An alanine lay at the centre of this site, its methyl group exposed on a helix of a DUF2795 domain-containing protein from Burkholderiaceae. Further alanines continued the helix as a smooth, nonpolar strip in one direction, while glutamates made an acidic edge in the other.

Target sequence: MPSTPAPAAGSSGQRPPNDAALDALKQRVQQAIDDVSYPARRDTLIDSAREHDAPADVVDALRTLPDESFGSFNEVSASIAAHA

Starting design, a minibinder of 63 residues: SRRERFLRMAERMLESREEYGDFILRLELGGHVFEFPIAKNASDEQARRILRTIELLAEKFMN

A model of the two together, with the target as the first chain:
Amino acid sequence: MPSTPAPAAGSSGQRPPNDAALDALKQRVQQAIDDVSYPARRDTLIDSAREHDAPADVVDALRTLPDESFGSFNEVSASIAAHA
Amino acid sequence: SRRERFLRMAERMLESREEYGDFILRLELGGHVFEFPIAKNASDEQARRILRTIELLAEKFMN
């Protein structure tokens, strides 16, 4: 983005969700794994969610992920959408 | 194809992140929006993982 490095990132000031159910799942997953240090493997994410007593839908979403290292929560949430 | 051109553009942006600086790579696919903050100093491993995720999203939501 050559003319303005910020417009894609923050020009709206808010980022409304395109799917309220997906946004809610993303928030619950974030809270369930908020103590994870990245990069993190899938099993680390699942262990953290179980230690936080996450709901079954959160654990199931993490179980559908490929067994890879993830570098950030954005990668985790995008991978959840890719595999749902 | 449009998908192939999009993936090549995303790859080029990730490869050139040091020149572009920090940015957010935004995908709008099938009514969904995905955002990946890219630091200019992100490692090659992080960039490759992000690109792999983008390829999966494009395959699922652009077909």

Every structure here was predicted, and every verdict on binding was computed from those models rather than measured.

The binder met the target with its second strand and second helix. Its Phe34, Phe36 and Thr53 surrounded the central alanine, Ala78, while its Leu56, Leu57, Lys60 and Phe61 covered the target's last residues, Ala81 to Ala84. Toward the acidic edge, binder Glu35 and Pro37 met target Asn74, and binder Arg49, Ile50 and Arg52 reached target Ser69, Glu75 and Glu68, respectively.

Round 1 tried R49H in the binder's second helix, and the edit was predicted to be neutral. The arginine had rested against target Ser69, whereas the histidine hydrogen-bonded to target Glu68 and touched Phe70 as the binder shifted position. One set of contacts seemed to have been traded for another of similar worth, and the starting design remained the running best.

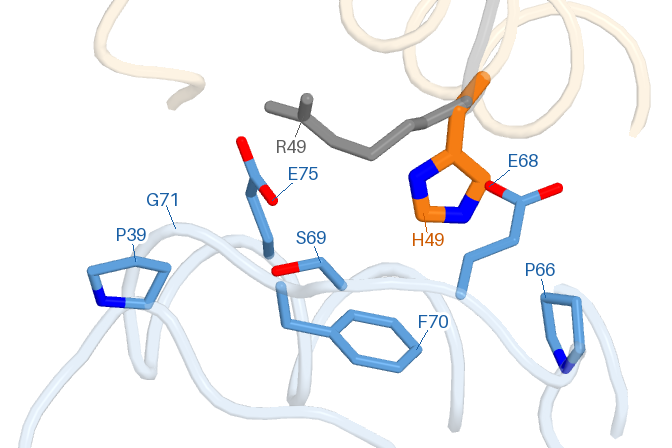
R49H near target Glu68, Ser69 and Phe70, with the old side chain in gray, the new one in orange and target residues in blue. Each close-up shows one of several predicted models, with close polar atoms joined by dashes; only those that persist from model to model count as bonds in the text.

In round 2, R12E in the first helix left predicted binding about the same. Neither side chain had a lasting contact with the target, which probably explained why reversing the charge mattered so little. The edit was not kept.

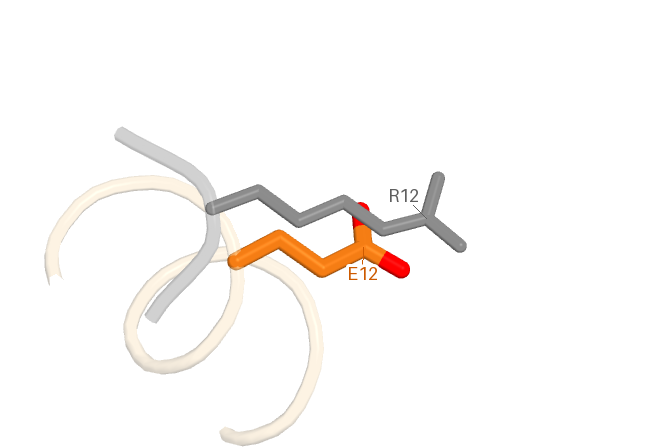
R12E, with no target residue close enough to be drawn.

Round 3 combined E35L, Q46T and K60A, and predicted binding was far weaker. Binder Glu35 had made a backbone hydrogen bond to target Asn74, binder Gln46 had grazed target Gly71 and Glu75, and binder Lys60 had hydrogen-bonded to the target backbone at Ala81 and Ala84. The variant could not be placed reliably. An alanine side chain cannot donate those last bonds, a plausible cost, although no edit was isolated.

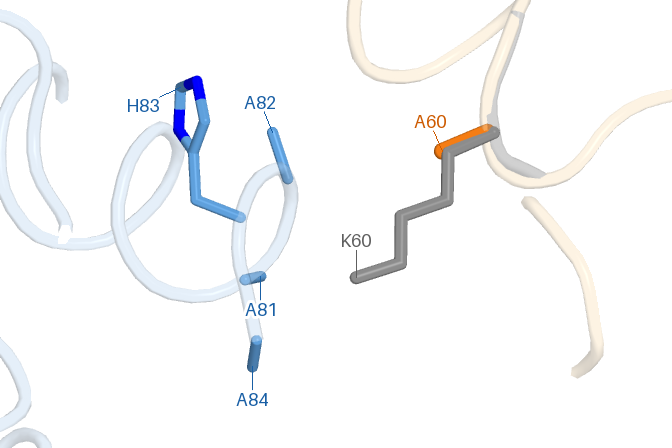
K60A, laid onto the earlier pose, beside target Ala81, Ala82, His83 and Ala84.

V33A, E35D and R49V, in round 4, were together predicted to be strongly deleterious. On the binder's second strand, Val33 had no regular partner and Glu35 had bonded to target Asn74 through the backbone, which aspartate could in principle also do. Binder Arg49 had reached target Ser69, and a short, branched valine might have lost that reach while suiting the helix poorly. With no dependable model of the complex, the cause stayed open.

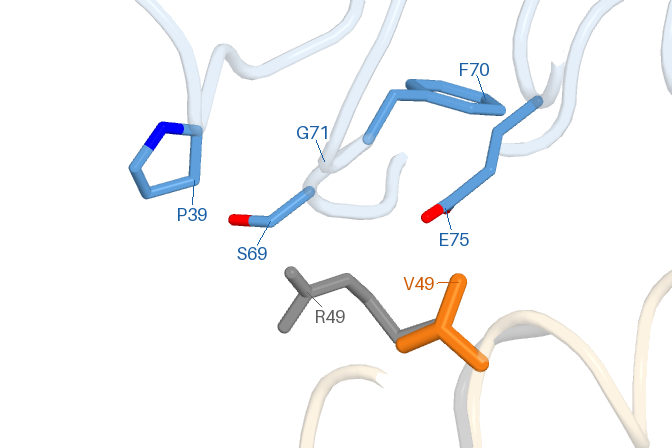
R49V, overlaid on the earlier pose, near target Ser69, Phe70 and Gly71.

Round 5 made the single edit F36Y, which was predicted to be deleterious. The phenylalanine, on the second strand, had lain against target Ala78; the tyrosine variant found no convincing position on the target. Since only a hydroxyl was added, the result suggested a snug, nonpolar space with little room for a group that needs water or a hydrogen-bond partner.

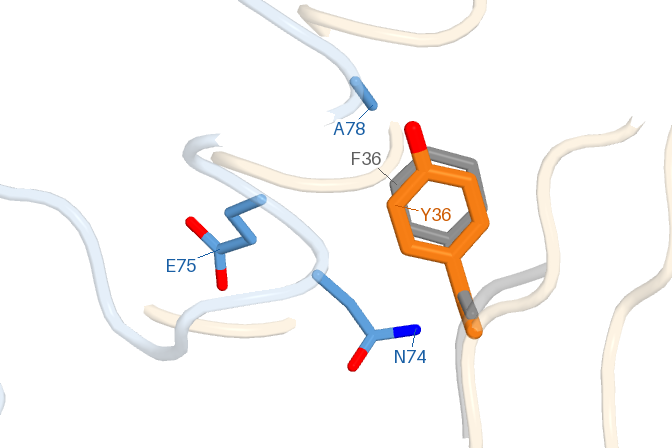
F36Y, set on the earlier pose, with target Asn74, Glu75 and Ala78.

Round 6 paired M13W with Q46H, and predicted binding was stronger. In the second helix, the glutamine had only brushed the target, but the histidine lay against target Glu75 and hydrogen-bonded to it, as an imidazole NH readily does with a carboxylate. In the first helix, the methionine had lacked a partner, whereas the tryptophan met target Pro5, and binder Met9 gained a contact with target Pro7. Either edit could have contributed, and both entered the running best.

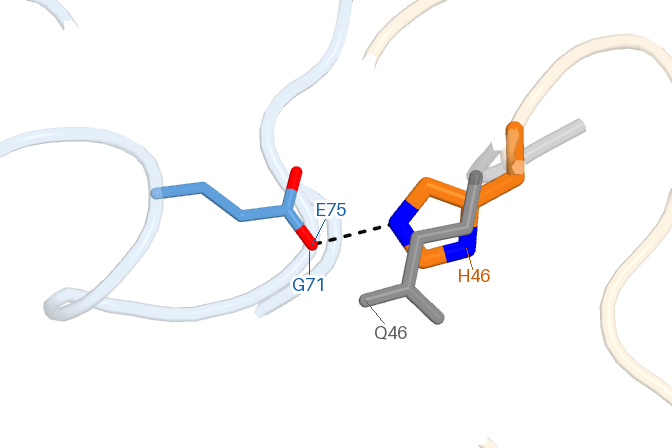
Q46H beside target Gly71 and Glu75.

In round 7, F34I, F36A and P37Y rewrote much of the second strand and were predicted to be highly deleterious. The two binder phenylalanines had together covered target Glu75, Ala78 and Ala81, and the proline had touched target Asn74. No trustworthy arrangement emerged afterward. Alanines project very little, so broad rings may have been needed to reach and cover them, though the proline edit could also have hurt.

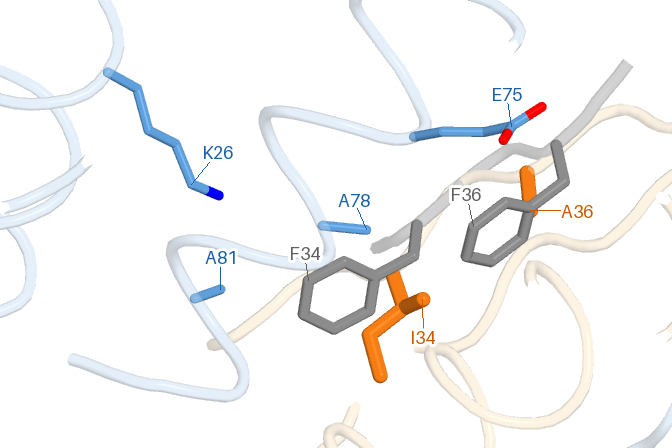
F34I and F36A, laid onto the earlier pose, with target Lys26, Glu75, Ala78 and Ala81.

With T53A alone, round 8 gave much weaker predicted binding. The threonine had pressed on target Ala78 from the second helix, and without it the binder's placement became uncertain. Alanine generally suits a helix well, so the likelier explanation was a gap left at the centre of the interface.

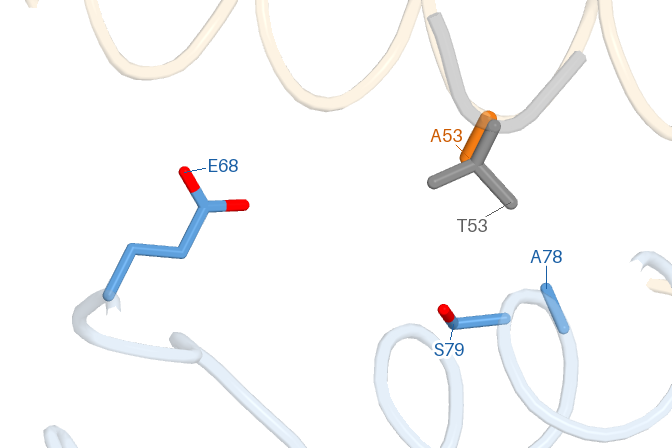
T53A near target Glu68, Ala78 and Ser79.

Round 9 brought L27A, F36L and R52V, a set predicted to be strongly deleterious. Binder Leu27, on the first strand, had touched target Pro7, and binder Phe36 had covered target Glu75 and Ala78. Binder Arg52 had by then no persistent contact, despite its initial salt bridge with target Glu68. The new contacts could not be established, but shrinking two nonpolar side chains may have loosened both the interface and the fold.

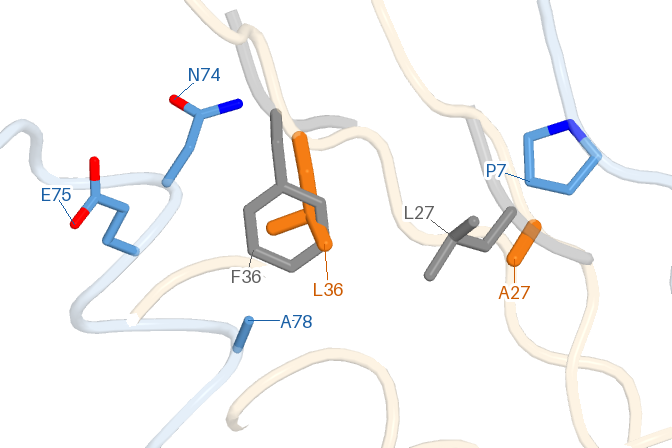
F36L and L27A, overlaid on the earlier pose, with target Pro7, Glu75 and Ala78.

After L25S, L57K and M62N in round 10, predicted binding was far weaker. Binder Leu25 had met target Pro7, binder Leu57 had sat over target Ala78, Ala81 and Ala82, and binder Met62 had no steady partner. The variant had no well-defined binding mode. Lysine would have brought a charge onto methyl groups that could not compensate it, a reasonable suspect alongside the polar serine in the first strand.

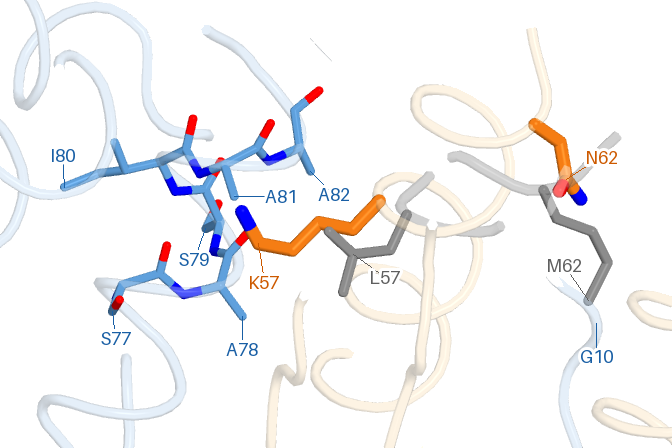
L57K and M62N, set on the earlier pose, near target Gly10, Ala78, Ala81 and Ala82.

Round 11 tested W13L, G30W and M62Q, and the combination was predicted to be severely deleterious. It removed the binder tryptophan that lay on target Pro5 and replaced a loop glycine that had skimmed target Gly10 and Pro16; the methionine had no contact to lose. The modelled complex was too uncertain to read. Loss of the ring, or crowding and strain in the loop, might have been responsible.

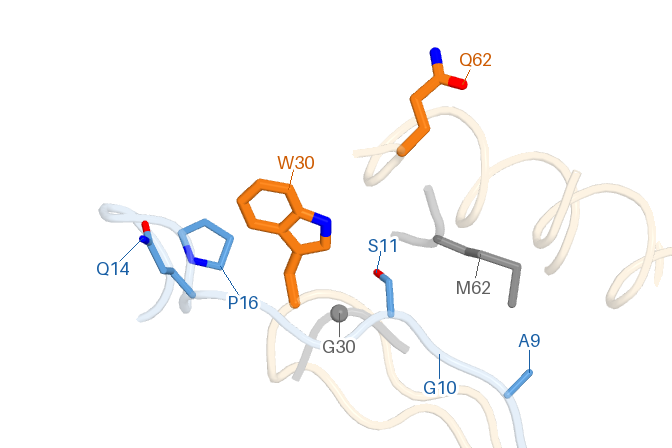
G30W and M62Q near target Gly10, Ser11, Gln14 and Pro16.

F6W, F34Y and N63K followed in round 12, with much weaker predicted binding. Binder Phe6, in the first helix, had lain along target Pro7, Ala8 and Ala9, and binder Phe34 against target Ala78 and Ala81, while the terminal asparagine had been unengaged. The variant did not settle clearly on the target. The added hydroxyl over the alanines echoed round 5, but the bulkier tryptophan was also a candidate.

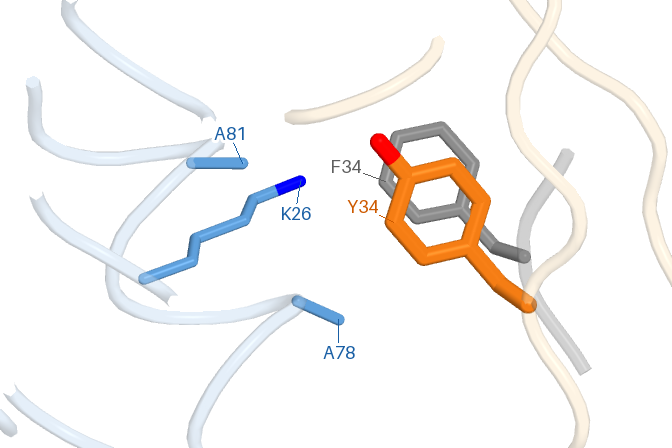
F34Y with target Lys26, Ala78 and Ala81.

Round 13 introduced R26K and R49Q, which were predicted to be neutral. The lysine, on the first strand, gave up a faint touch on target Ala6 and Pro7. The glutamine stayed against target Glu68 but lost the arginine's hydrogen bond to the backbone of target Ser69. The binder shifted, its Met9 and Leu27 leaving target Pro7 and its Lys60 no longer resting on target Ala82. The contacts did not explain why these losses cost so little, and neither edit was kept.

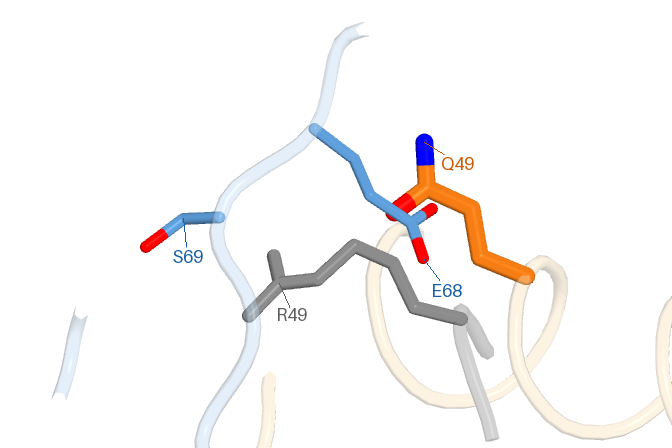
R49Q beside target Glu68 and Ser69.

Round 14 returned to R49H, and this time it was predicted to be beneficial. Like the arginine in the running best, the histidine touched target Glu68 and hydrogen-bonded to the Ser69 backbone, but it also lay against target Phe70. Binder Lys60 lost its packing against target Ala82. The same edit had been neutral before the binder acquired Trp13 and His46, so its value apparently depended on that background, perhaps on His46 one helical turn away. It was carried forward.

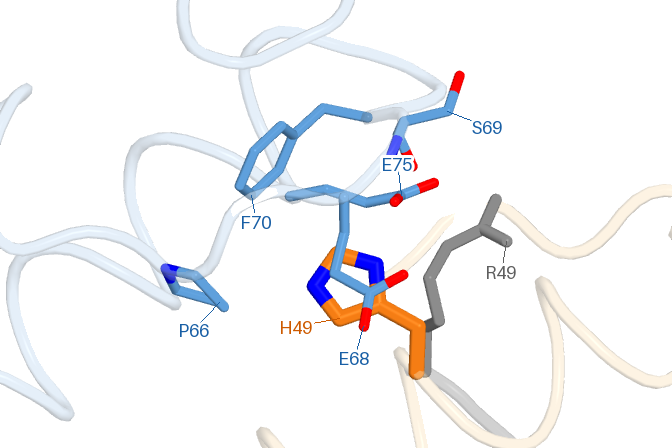
R49H with target Glu68, Ser69, Phe70 and Glu75.

In round 15, A10V, N41D and L51F made predicted binding stronger. These positions lay in the binder's first helix, a loop and the second helix, and none held a consistent target contact before or after. The interface therefore offered no explanation, though the larger nonpolar side chains may have filled out the binder's own fold. All three joined the running best.

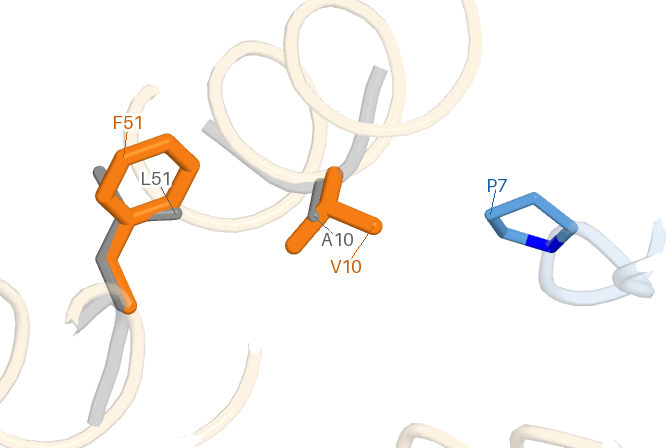
A10V and L51F, shown with target Pro7.

Round 16 grouped R12E, L29W and P37E, and the set was predicted to be beneficial. None of the new side chains engaged the target steadily, and target Asn74 lost both its contact with the binder's proline and its backbone hydrogen bond with binder Glu35. Elsewhere, binder Trp13 gained target Pro2, and binder Lys60 added a hydrogen bond to the backbone of target Ala82. The benefit thus seemed indirect and could not be assigned to one edit. All were retained.

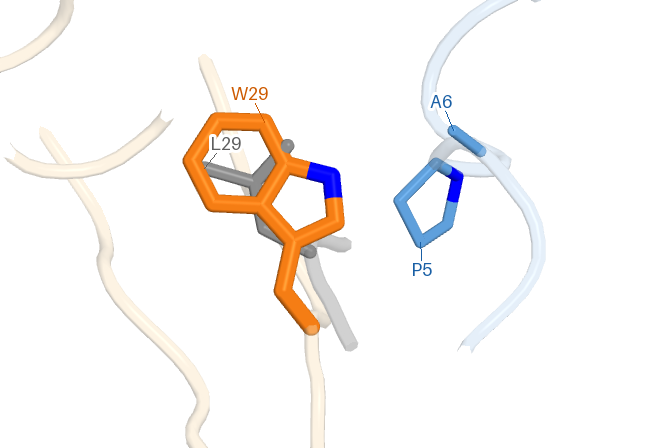
L29W near target Pro5 and Ala6, with the old binder laid onto the new pose.

H46F stood alone in round 17, and predicted binding was far weaker. The phenylalanine still lay against target Glu75 but could not hydrogen-bond to it, and binder His49 also lost its bond to the backbone of target Ser69. A ring alone was apparently insufficient: the histidine's polar nitrogen probably satisfied the carboxylate and helped hold this part of the helix in register.

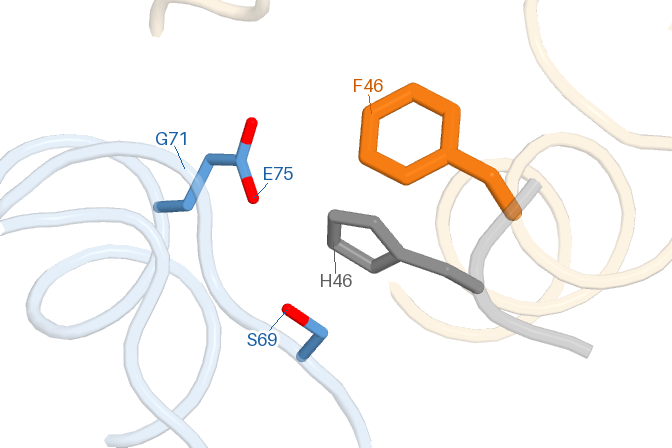
H46F beside target Ser69, Gly71 and Glu75.

Round 18 applied E35Y, H46Q and N63D, together predicted to be strongly deleterious. Binder Glu35 and Asn63 had made only glancing contact with target Asn74 and Ser11, whereas binder His46 had been hydrogen-bonded to target Glu75. No reliable complex was obtained. Glutamine at position 46 had scarcely reached that glutamate in the starting design, which made the reversion a likely contributor, though not a proven one.

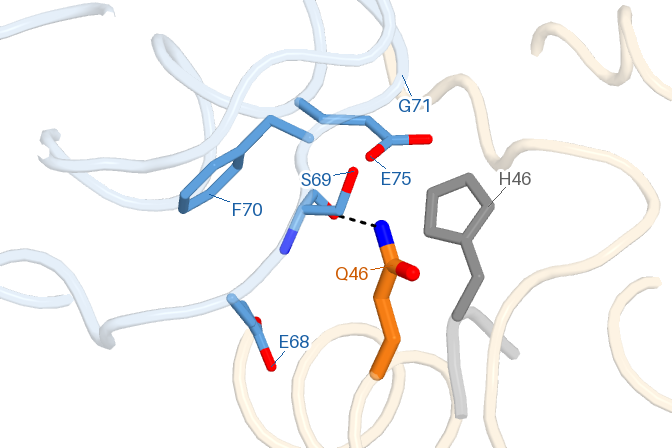
H46Q near target Ser69, Gly71 and Glu75.

With H49K, L56E and L57H in round 19, all in the second helix, predicted binding became much weaker. The histidine had fitted the target loop from Glu68 to Phe70, and the leucines had together covered target Ala81, Ala82 and His83. Where the variant would sit was unclear. It probably suffered from placing polar groups on the alanine strip, from losing the ring beside the loop, or both.

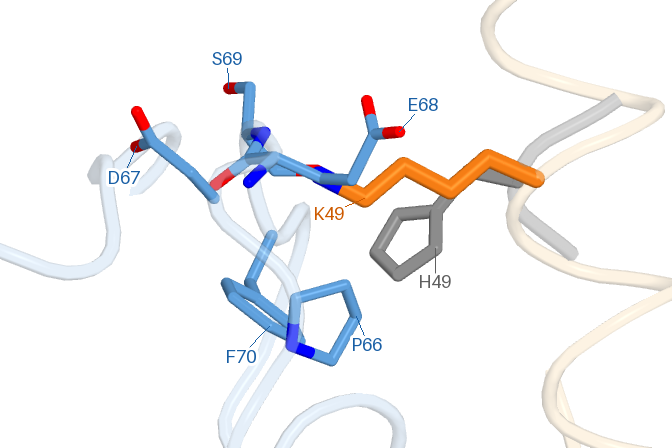
H49K, laid onto the earlier pose, with target Glu68, Ser69 and Phe70.

The best design overall was the one from round 16, carrying A10V, R12E, M13W, L29W, P37E, N41D, Q46H, R49H and L51F. Its predicted binding was far stronger than that of the starting design, and its interface was modelled with confidence.

Final sequence: SRRERFLRMVEEWLESREEYGDFILRLEWGGHVFEFEIAKDASDEHARHIFRTIELLAEKFMN

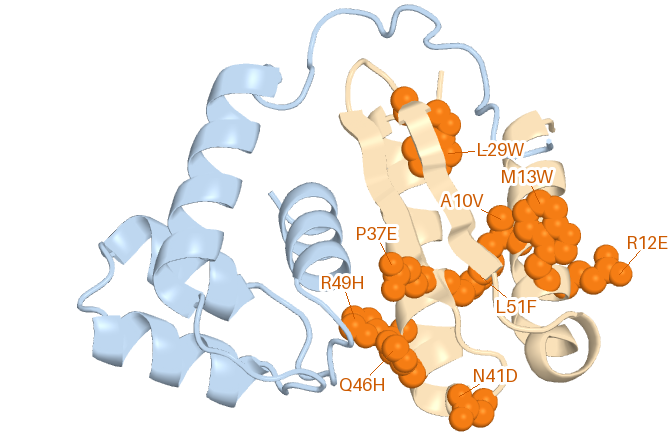
The whole final complex, with the target in pale blue, the binder in pale orange and the side chains that differ from the start as orange spheres.

The predictions favored, first, a close, largely nonpolar cover for target Ala78, Ala81 and Ala82: phenylalanines at binder positions 34 and 36, threonine at 53 and leucines at 56 and 57. Single edits supported Phe36 and Thr53, while evidence for the others came from combinations. Binder Lys60 supplied hydrogen bonds to the target's terminal backbone, and binder Trp13 offered a ring to its N-terminal prolines, though neither was tested alone.

At the acidic edge, the predictions favored compact rings able to hydrogen-bond, with binder His46 against target Glu75 and, in that setting, binder His49 against the target loop from Glu68 to Phe70. Contact with target Asn74 appeared dispensable. Some features of the final model were never probed, including the packing of binder Ile50 and Phe61, a hydrogen bond from binder His32 to target Asp19, and a possible repulsion between binder Glu45 and target Glu68.

The changes to avoid, on these predictions, were a hydroxyl on the ring at binder position 36, truncation to alanine at 53 and a purely nonpolar ring at 46. With less certainty, they also argued against shrinking the second strand's aromatic side chains or putting charged and polar residues in place of the leucines over the target's alanines.